# Interface mutations in a minibinder against a TIGR00725 family protein

The starting design is a 71-residue minibinder that pairs its second strand with a strand of a TIGR00725 family protein and lays its first helix across the neighbouring surface. All structures and binding outcomes here are computed, and none has been tested by experiment.

Target sequence: MQVAVVGAGEYEETRCNLAREVGRKIAEHGHVLITGGLGGVMEAASEGAREAGGVTVGILPGEKETANRYVSVSIGTGMGHGRNAVIVRSADAVIALPGLYGTLSEIALALKMDKKVIDLGDWNVDGMLKAESPEEAILLAEGKAEARKE

Starting binder sequence: SASPLDSPNARRMRVFVADAGESLDDLMEFEVYYPSDQVSDREVARIVDSILSRNFAYVEIEPDDDAADDN

A model of the two together, with the target as the first chain:
Amino acid sequence: MQVAVVGAGEYEETRCNLAREVGRKIAEHGHVLITGGLGGVMEAASEGAREAGGVTVGILPGEKETANRYVSVSIGTGMGHGRNAVIVRSADAVIALPGLYGTLSEIALALKMDKKVIDLGDWNVDGMLKAESPEEAILLAEGKAEARKE
Amino acid sequence: SASPLDSPNARRMRVFVADAGESLDDLMEFEVYYPSDQVSDREVARIVDSILSRNFAYVEIEPDDDAADDN
Repeated sequence: MQVAVVGAGEYEETRCNLAREVGRKIAEHGHVLITGGLGGVMEAASEGAREAGGVTVGILPGEKETANRYVSVSIGTGMGHGRNAVIVRSADAVIALPGLYGTLSEIALALKMDKKVIDLGDWNVDGMLKAESPEEAILLAEGKAEARKE
Repeated sequence: SASPLDSPNARRMRVFVADAGESLDDLMEFEVYYPSDQVSDREVARIVDSILSRNFAYVEIEPDDDAADDN
């Protein structure tokens, strides 16, 4: 599967530790990680996936922008904020960690596109699937767990 | 920021895209970078095609050189 992880671009220990574990589980289950290729949650998820030997994709807002050091495949789009739609459309499922307006916009786009959107960020937006752990989030993405809709 | 081609193992793949109804004379170009010692050109092309073909009606990946080395 192609699994997108979305969340804050600013580093914070708790959410980045969570993101790293999510990235690791994605790679352990044989999935490709998709992020925006920048910092915070994106970097931590990419780090975790790389530690597990997974392929990591970064879809960047700039044309020649440098991805974080844990991105394997960097796609420079030059689309700015429009790149968020590419992230979401590319995904079979979206896992949302804590974040701000950028993350909220990706959640909204994903729900509008009828994508599976897993809540690991206490977002509580109608239509998301609640997960209590990284492992449950991956199982929900795979359709292998009972969904708790929000 | 540093150029993505500063790494000795970095490769670049050029990808040209267009939405449905767009002229093929005005393709957008995306620049793809990857470490050639960690992922193969074929795997990257497959992943990039899988991602971008979900987003764009037209996707053209620049043909790879059979020599595999940048001469």

Binder E31 and Y33 form backbone hydrogen bonds with target G76 and S74, while binder F30, V32 and Y34 cover target V73, I75 and T77. On the helix, binder I51 sits among target I34, V57, I75 and S90. Nearby, binder S50, R54 and N55 make polar contacts with target Q2, S90 and D92. Each design is made from the best sequence so far, called the parent sequence, and compared with it. Mutations always refer to the binder.

## 1. F30Q

F30Q appears detrimental to predicted binding and is not kept. On the pairing strand, phenylalanine rests against target I75 and T77, whereas glutamine reaches only T77. A polar amide is probably a poor substitute for an aromatic ring over the hydrophobic isoleucine.

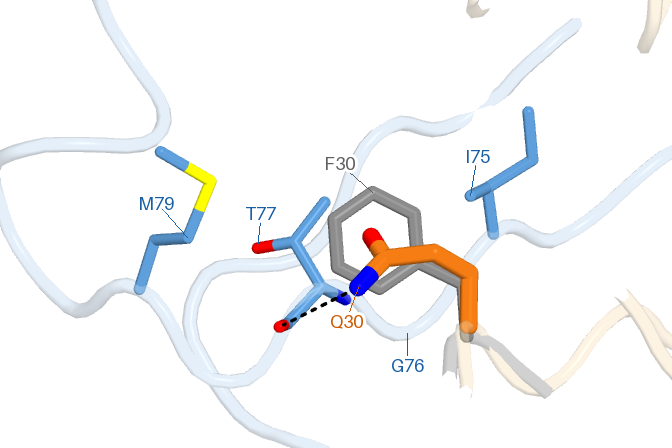
F30Q is shown with the old side chain in gray, the new one in orange, and target I75, G76, T77 and M79 in blue. Each close-up shows one of several predicted models, with close polar atoms joined by dashes; a bond that most other predictions lack is treated as absent in the text.

## 2. V32M

Bearing V32M, the binder is predicted to bind less strongly, so valine stays. Methionine keeps this strand position's contact with target I75 and adds target V73, and binder E31 gains a salt bridge to target K64. However, binder I51 loses target I75, suggesting that the longer side chain disturbs the shared packing of strand and helix.

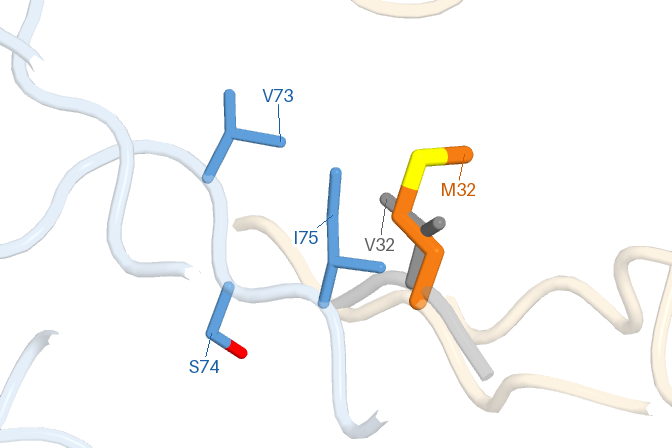
V32M is shown beside target V73, S74 and I75.

## 3. A2G

Taken alone, the A2G variant is expected to bind about as tightly as the parent sequence, which is retained. Alanine in the N-terminal loop only grazes target T66, and glycine makes no lasting contact, so the methyl group seems to contribute little.

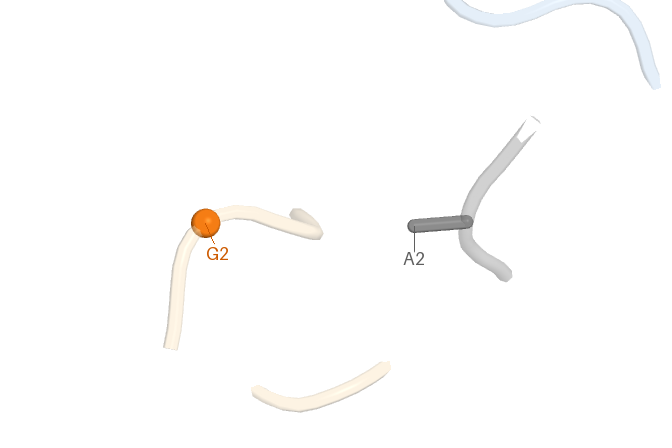
A2G is shown with the old binder overlaid on the new pose and no target residue near enough to draw.

## 4. V32P

V32P appears to weaken predicted binding and is discarded. Proline still touches target I75, but binder F30 loses that residue and binder E31 loses its backbone hydrogen bond to target G76. Proline's constrained backbone probably distorts the strand pairing.

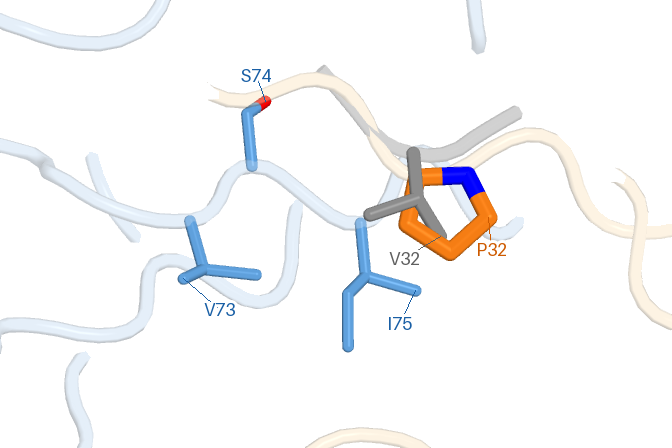
V32P is shown with target V73, S74 and I75.

## 5. I47K/F56I

With I47K/F56I, the binder is predicted to bind far less strongly, and the pair is dropped. In the parent sequence, helix residue I47 lightly touches target Q2, V55 and V57, and loop residue F56 brushes target M79. The mutant cannot be placed reliably on the target. A charge near the valines may be unfavorable, or the binder's own fold may suffer, but neither mutation is tested separately.

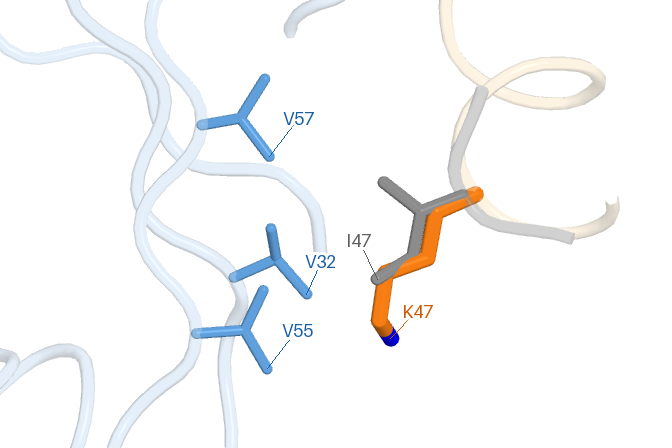
I47K is shown near target V32, V55 and V57.

## 6. P4L

On its own, P4L is predicted to give tighter binding than the parent sequence. Proline in the N-terminal loop has no persistent target contact. Leucine lies against target R50, Y70 and S72 and forms a backbone hydrogen bond with target R69. The gain plausibly comes from a larger nonpolar side chain and a backbone freed from the proline ring. This design becomes the parent sequence.

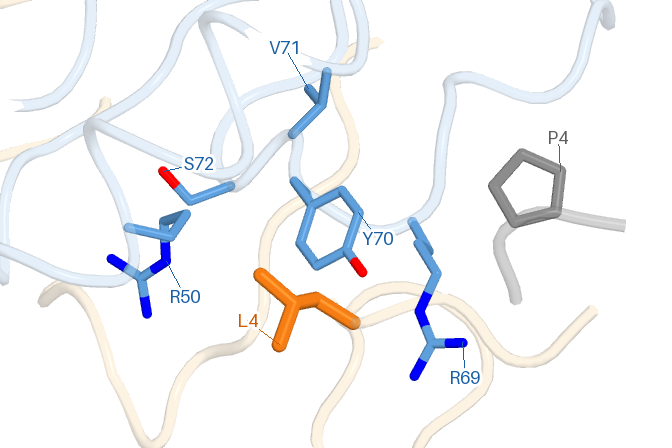
P4L is shown with target R50 and R69 through S72, with the old binder overlaid on the new pose.

## 7. V32K/Y33W/N55F

V32K/Y33W/N55F appears highly detrimental to predicted binding and is rejected. Before mutation, binder V32 contacts target I75, binder Y33 pairs with the backbone of target S74, and binder N55 meets target V86 and R89 while hydrogen bonding to S90. No dependable arrangement emerges for the mutant. Placing a charge over the isoleucine and removing a hydrogen-bonding amide are both plausible costs, but they cannot be separated.

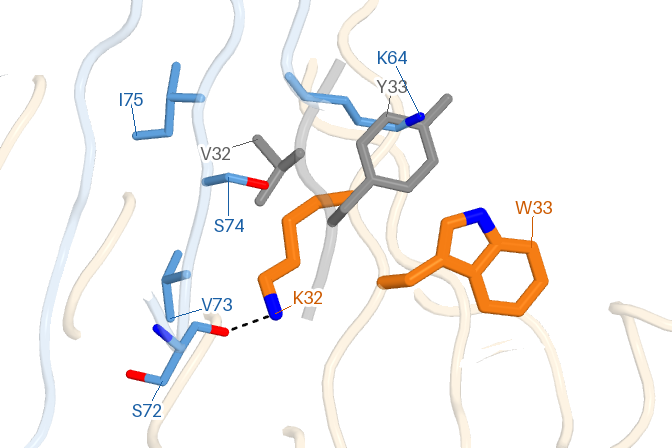
V32K and Y33W are shown with target K64 and S72 through I75.

## 8. S50Y/L52W

Bearing S50Y/L52W, the binder is expected to bind much less strongly, and neither helix mutation is kept. Position 50 trades its hydrogen bond to target Q2 for one to target D92. Position 52, formerly just within reach of target V86, now contacts target I75, T77, M79 and V86. Meanwhile, binder F30 loses target I75, and binder I51 loses target I34 and V57. The bulky rings seem to gain their contacts by displacing the central hydrophobic packing.

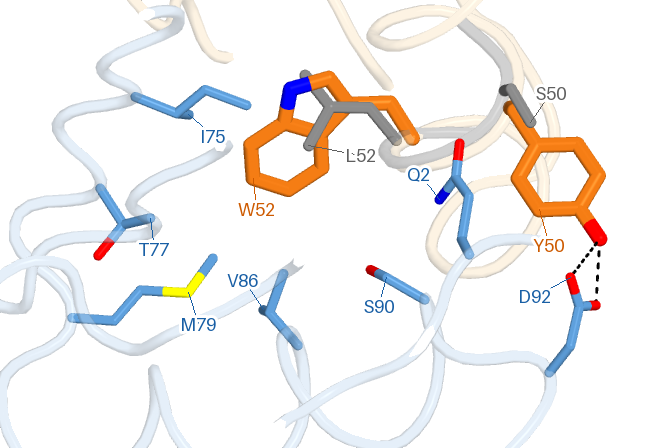
S50Y and L52W are shown with target Q2, I75, T77, M79, V86, S90 and D92.

## 9. Y34W

Taken alone, the Y34W variant may well match the parent sequence in predicted affinity, and it is not adopted. Tyrosine at this strand position only skims target S72 in the parent sequence, while tryptophan rests on target V73. That gain may be offset at the N-terminus, where binder S3 loses target R69, and binder L4 loses target R50 and its backbone bond to R69.

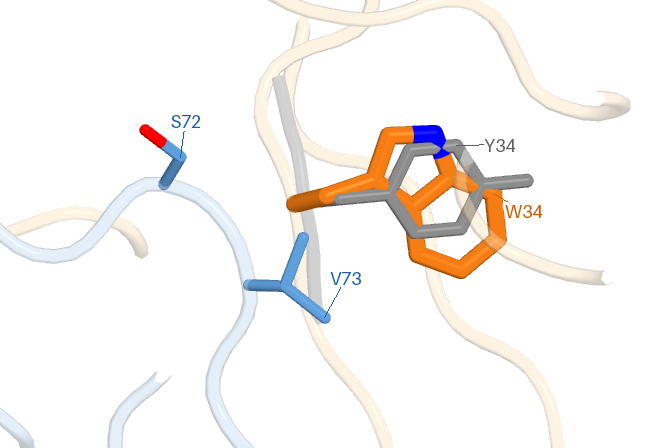
Y34W is shown beside target S72 and V73.

## 10. Y33L/R54T

Y33L/R54T appears inconsequential for predicted binding, and the parent sequence stands. Leucine preserves the strand's backbone bond to target S74 and touches target K64, which also gains a salt bridge with binder E31. On the helix, threonine keeps contact with target R89 but gives up arginine's bonds to target S90 and D92, along with its possible repulsion from target K115. Binder I51 also loses target I75. These gains and losses may roughly cancel.

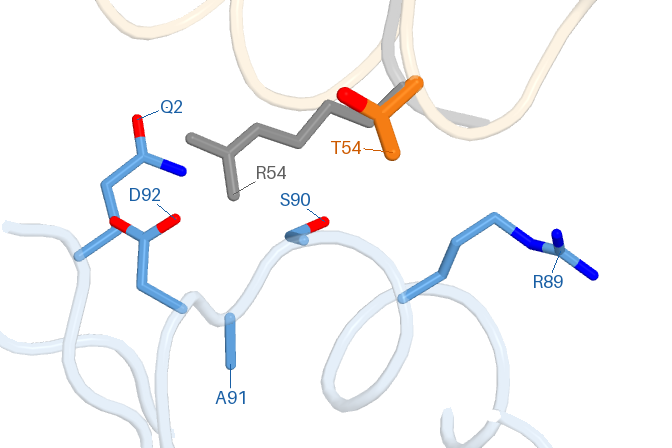
R54T is shown with target Q2 and R89 through D92.

## 11. Y34S/R54Q

Carrying Y34S/R54Q, the binder is predicted to bind less strongly, so the design is set aside. Serine hydrogen bonds to the backbone of target S72. Glutamine touches target S90 but lacks arginine's hydrogen bond there and its salt bridge to target D92. The N-terminal contacts lost in design 9 are lost again. Similar losses are tolerated separately in designs 9 and 10, so the contacts identify no single cause.

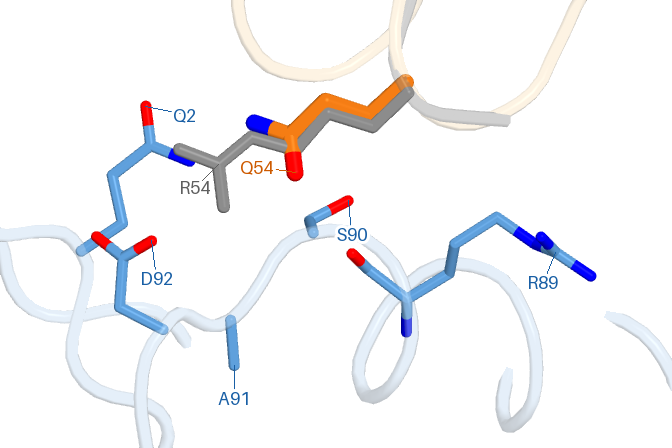
R54Q is shown with target Q2 and R89 through D92.

## 12. I51W/N55Q

Taken as a pair, I51W/N55Q is expected to give far weaker binding than the parent sequence and is discarded. Binder I51 normally fits among target I34, V57, I75 and S90, with binder N55 hydrogen bonded to that serine one helical turn away. The mutant's placement is too uncertain to assign contacts. Tryptophan may be too large for the site, although the longer amide could also contribute.

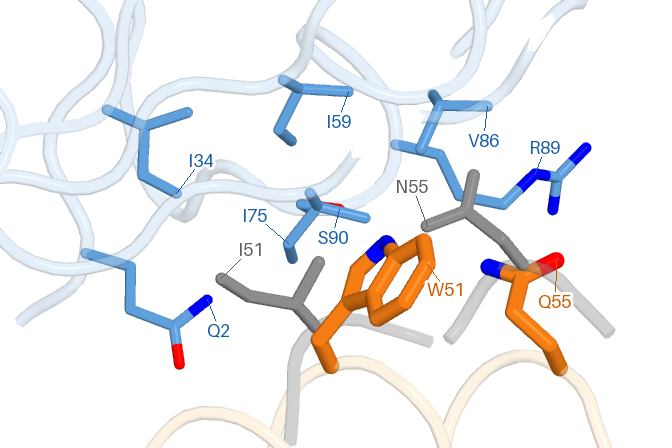
I51W and N55Q are shown with target Q2, I34, I59, I75, V86, R89 and S90.

## 13. P35A/V39I

P35A/V39I appears beneficial to predicted binding. Proline near the end of the binder strand simply leans on target S72, whereas alanine, which has a backbone NH, forms a backbone hydrogen bond with it. In the following loop, valine makes no consistent contact, but the longer isoleucine reaches target V55 and V73. Extended strand pairing and added hydrophobic cover may both help, and both mutations join P4L in the parent sequence.

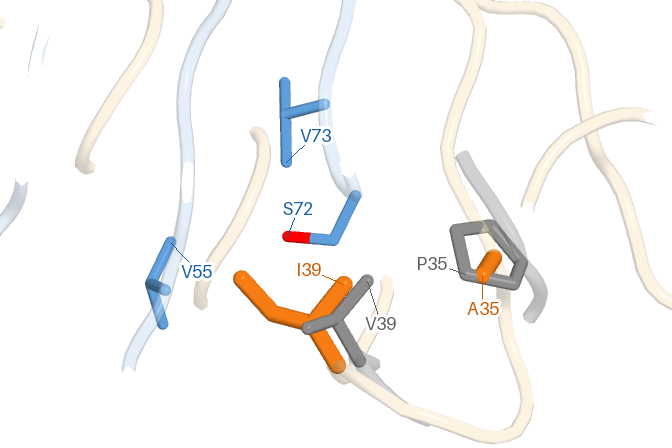
P35A and V39I are shown with target V55, S72 and V73.

## 14. R54W/N55M

Bearing R54W/N55M, the binder is modelled as binding far less strongly, and the pair is not kept. Tryptophan lies against target V86 and R89, and methionine against target M79 and V86, but the hydrogen bonds to target S90 and the salt bridge to target D92 disappear. Binder L4, F30 and I51 also lose target S72, I75 and I34, respectively. Nonpolar bulk at this end of the helix apparently cannot replace the polar contacts and may shift the binder.

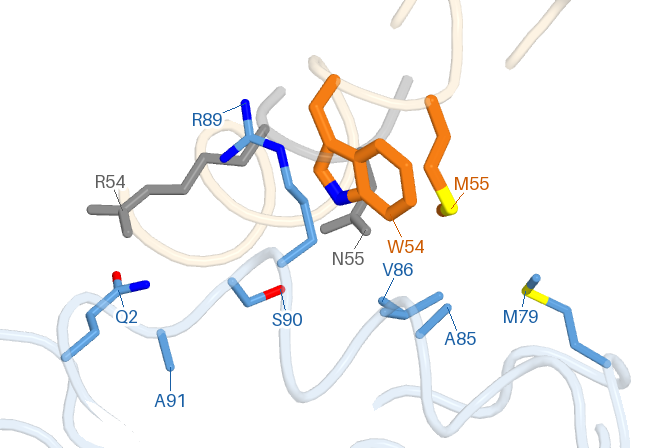
R54W and N55M are shown with target residues including M79, V86, R89 and S90.

## 15. A2G/F30W/Y33G

As a whole, the A2G/F30W/Y33G variant is predicted to bind about as tightly as the parent sequence and is not carried forward. Tryptophan retains phenylalanine's contacts with target I75, T77 and M79, adds G76 and V86, and hydrogen bonds to the T77 backbone. Binder G33 still pairs with target S74, a bond that needs no side chain, and position 2 remains peripheral. Possibly offsetting the gains, binder A35 loses its bond to target S72 and binder I51 loses target I34.

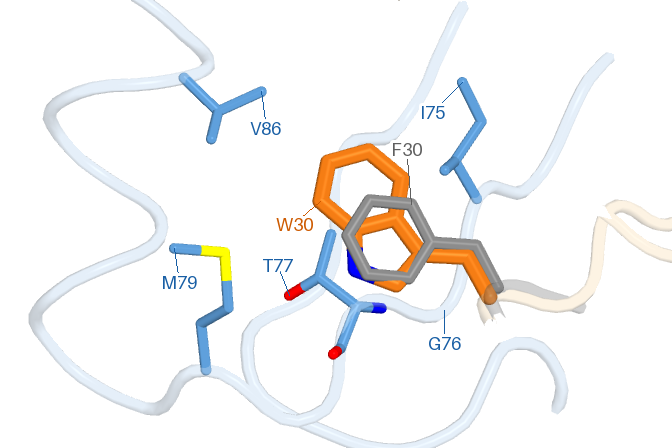
F30W is shown with target I75, G76, T77, M79 and V86.

## 16. Q38W/I47A/S50T

Q38W/I47A/S50T appears detrimental to predicted binding and is dropped. In the loop, tryptophan replaces a hydrogen bond to target R50 with packing against R50, V71 and S72. On the helix, alanine loses isoleucine's light contacts, and threonine lacks serine's hydrogen bond to target Q2. Binder L4 and A35 lose their interactions with target S72, as does binder I51 with target I75. The new packing probably fails to repay these scattered losses.

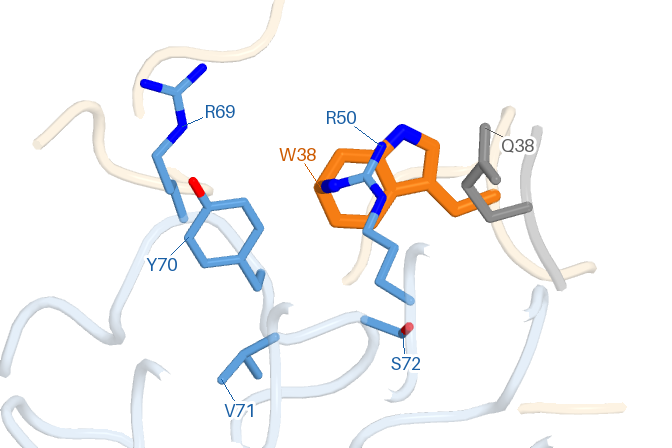
Q38W is shown with target R50 and R69 through S72.

## 17. F30M/Y34L/S50E

With F30M/Y34L/S50E, the binder is predicted to bind much less strongly, so the parent sequence is retained. Methionine holds target T77 but not I75 or M79, leucine leaves target V73, and glutamate touches target Q2 without a hydrogen bond. Binder L4, Q38 and I39 also lose interactions with target S72, R50 and V73, respectively. As with F30Q, reduced cover of the target's hydrophobic strand is a likely cost, though no mutation is isolated here.

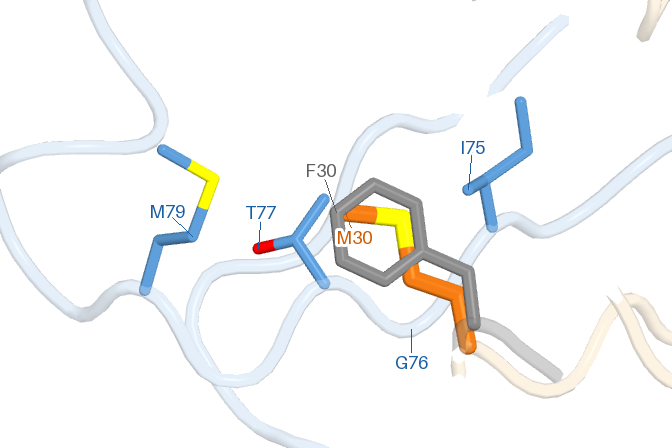
F30M is shown with target I75, G76, T77 and M79.

## 18. D19R/E29L/Q38H

Taken together, D19R/E29L/Q38H is expected to give tighter binding than the parent sequence, and all three mutations are kept. Histidine maintains the loop's hydrogen bond to target R50 and also rests against that residue. Binder D19, in a loop, and E29, on the strand, have no stable target contacts, and their replacements only graze target M79 and G76, respectively. The histidine packing or the removal of negative charge may help, but these modest contact changes do not settle the cause.

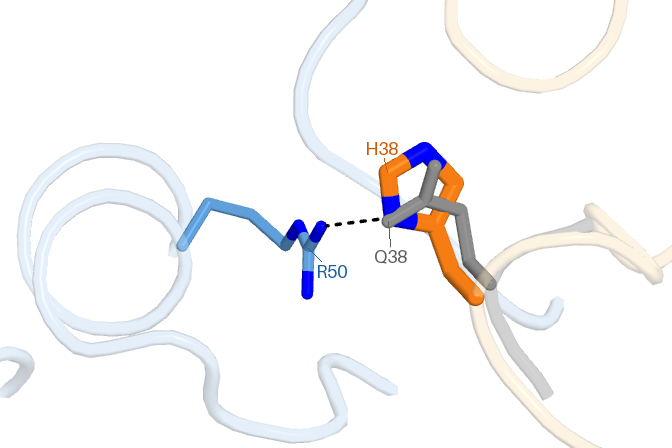
Q38H is shown beside target R50.

## Final design and target preferences

Design 18 is the best overall. It carries P4L/D19R/E29L/P35A/Q38H/V39I and is predicted to bind far better than the starting design.

Final binder sequence: SASLLDSPNARRMRVFVARAGESLDDLMLFEVYYASDHISDREVARIVDSILSRNFAYVEIEPDDDAADDN

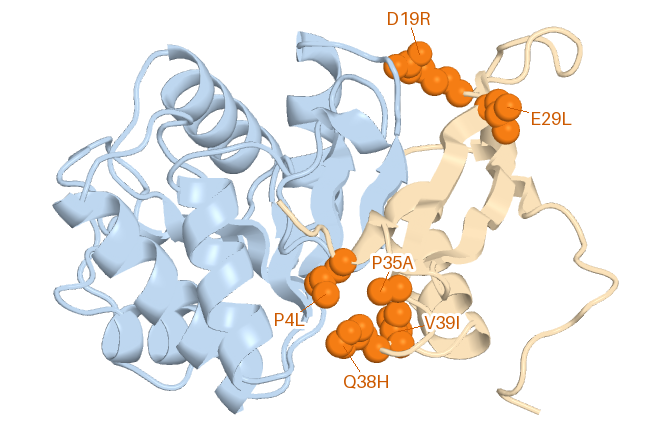
The final complex is shown with the target in pale blue, the binder in pale orange, and side chains that differ from the start as orange spheres.

The predictions favor a binder strand whose backbone pairs with target G76, S74 and S72 through positions 31, 33 and 35, with a flexible choice of side chain at 33. They also favor closely fitted hydrophobic cover of target V73, I75 and their neighbours: aromatic rings at binder positions 30 and 34, valine at 32, and isoleucine at 39 and 51.

At the margins, the preferred design places binder L4 against target R50, Y70 and S72, and a hydrogen-bonding histidine at binder position 38 beside the same arginine. Polar binder residues S50, R54 and N55 suit target Q2, S90 and D92, although one design loses the salt bridge at no net predicted cost.

The predictions disfavor proline within the pairing strand and the loss of the ring at position 30. On the less direct evidence of combined mutations, they also disfavor lysine facing the hydrophobic patch and large aromatics at helix positions 50, 51, 52, 54 and 55. Added contacts tend to improve predicted binding when they leave the existing strand pairing and central packing intact.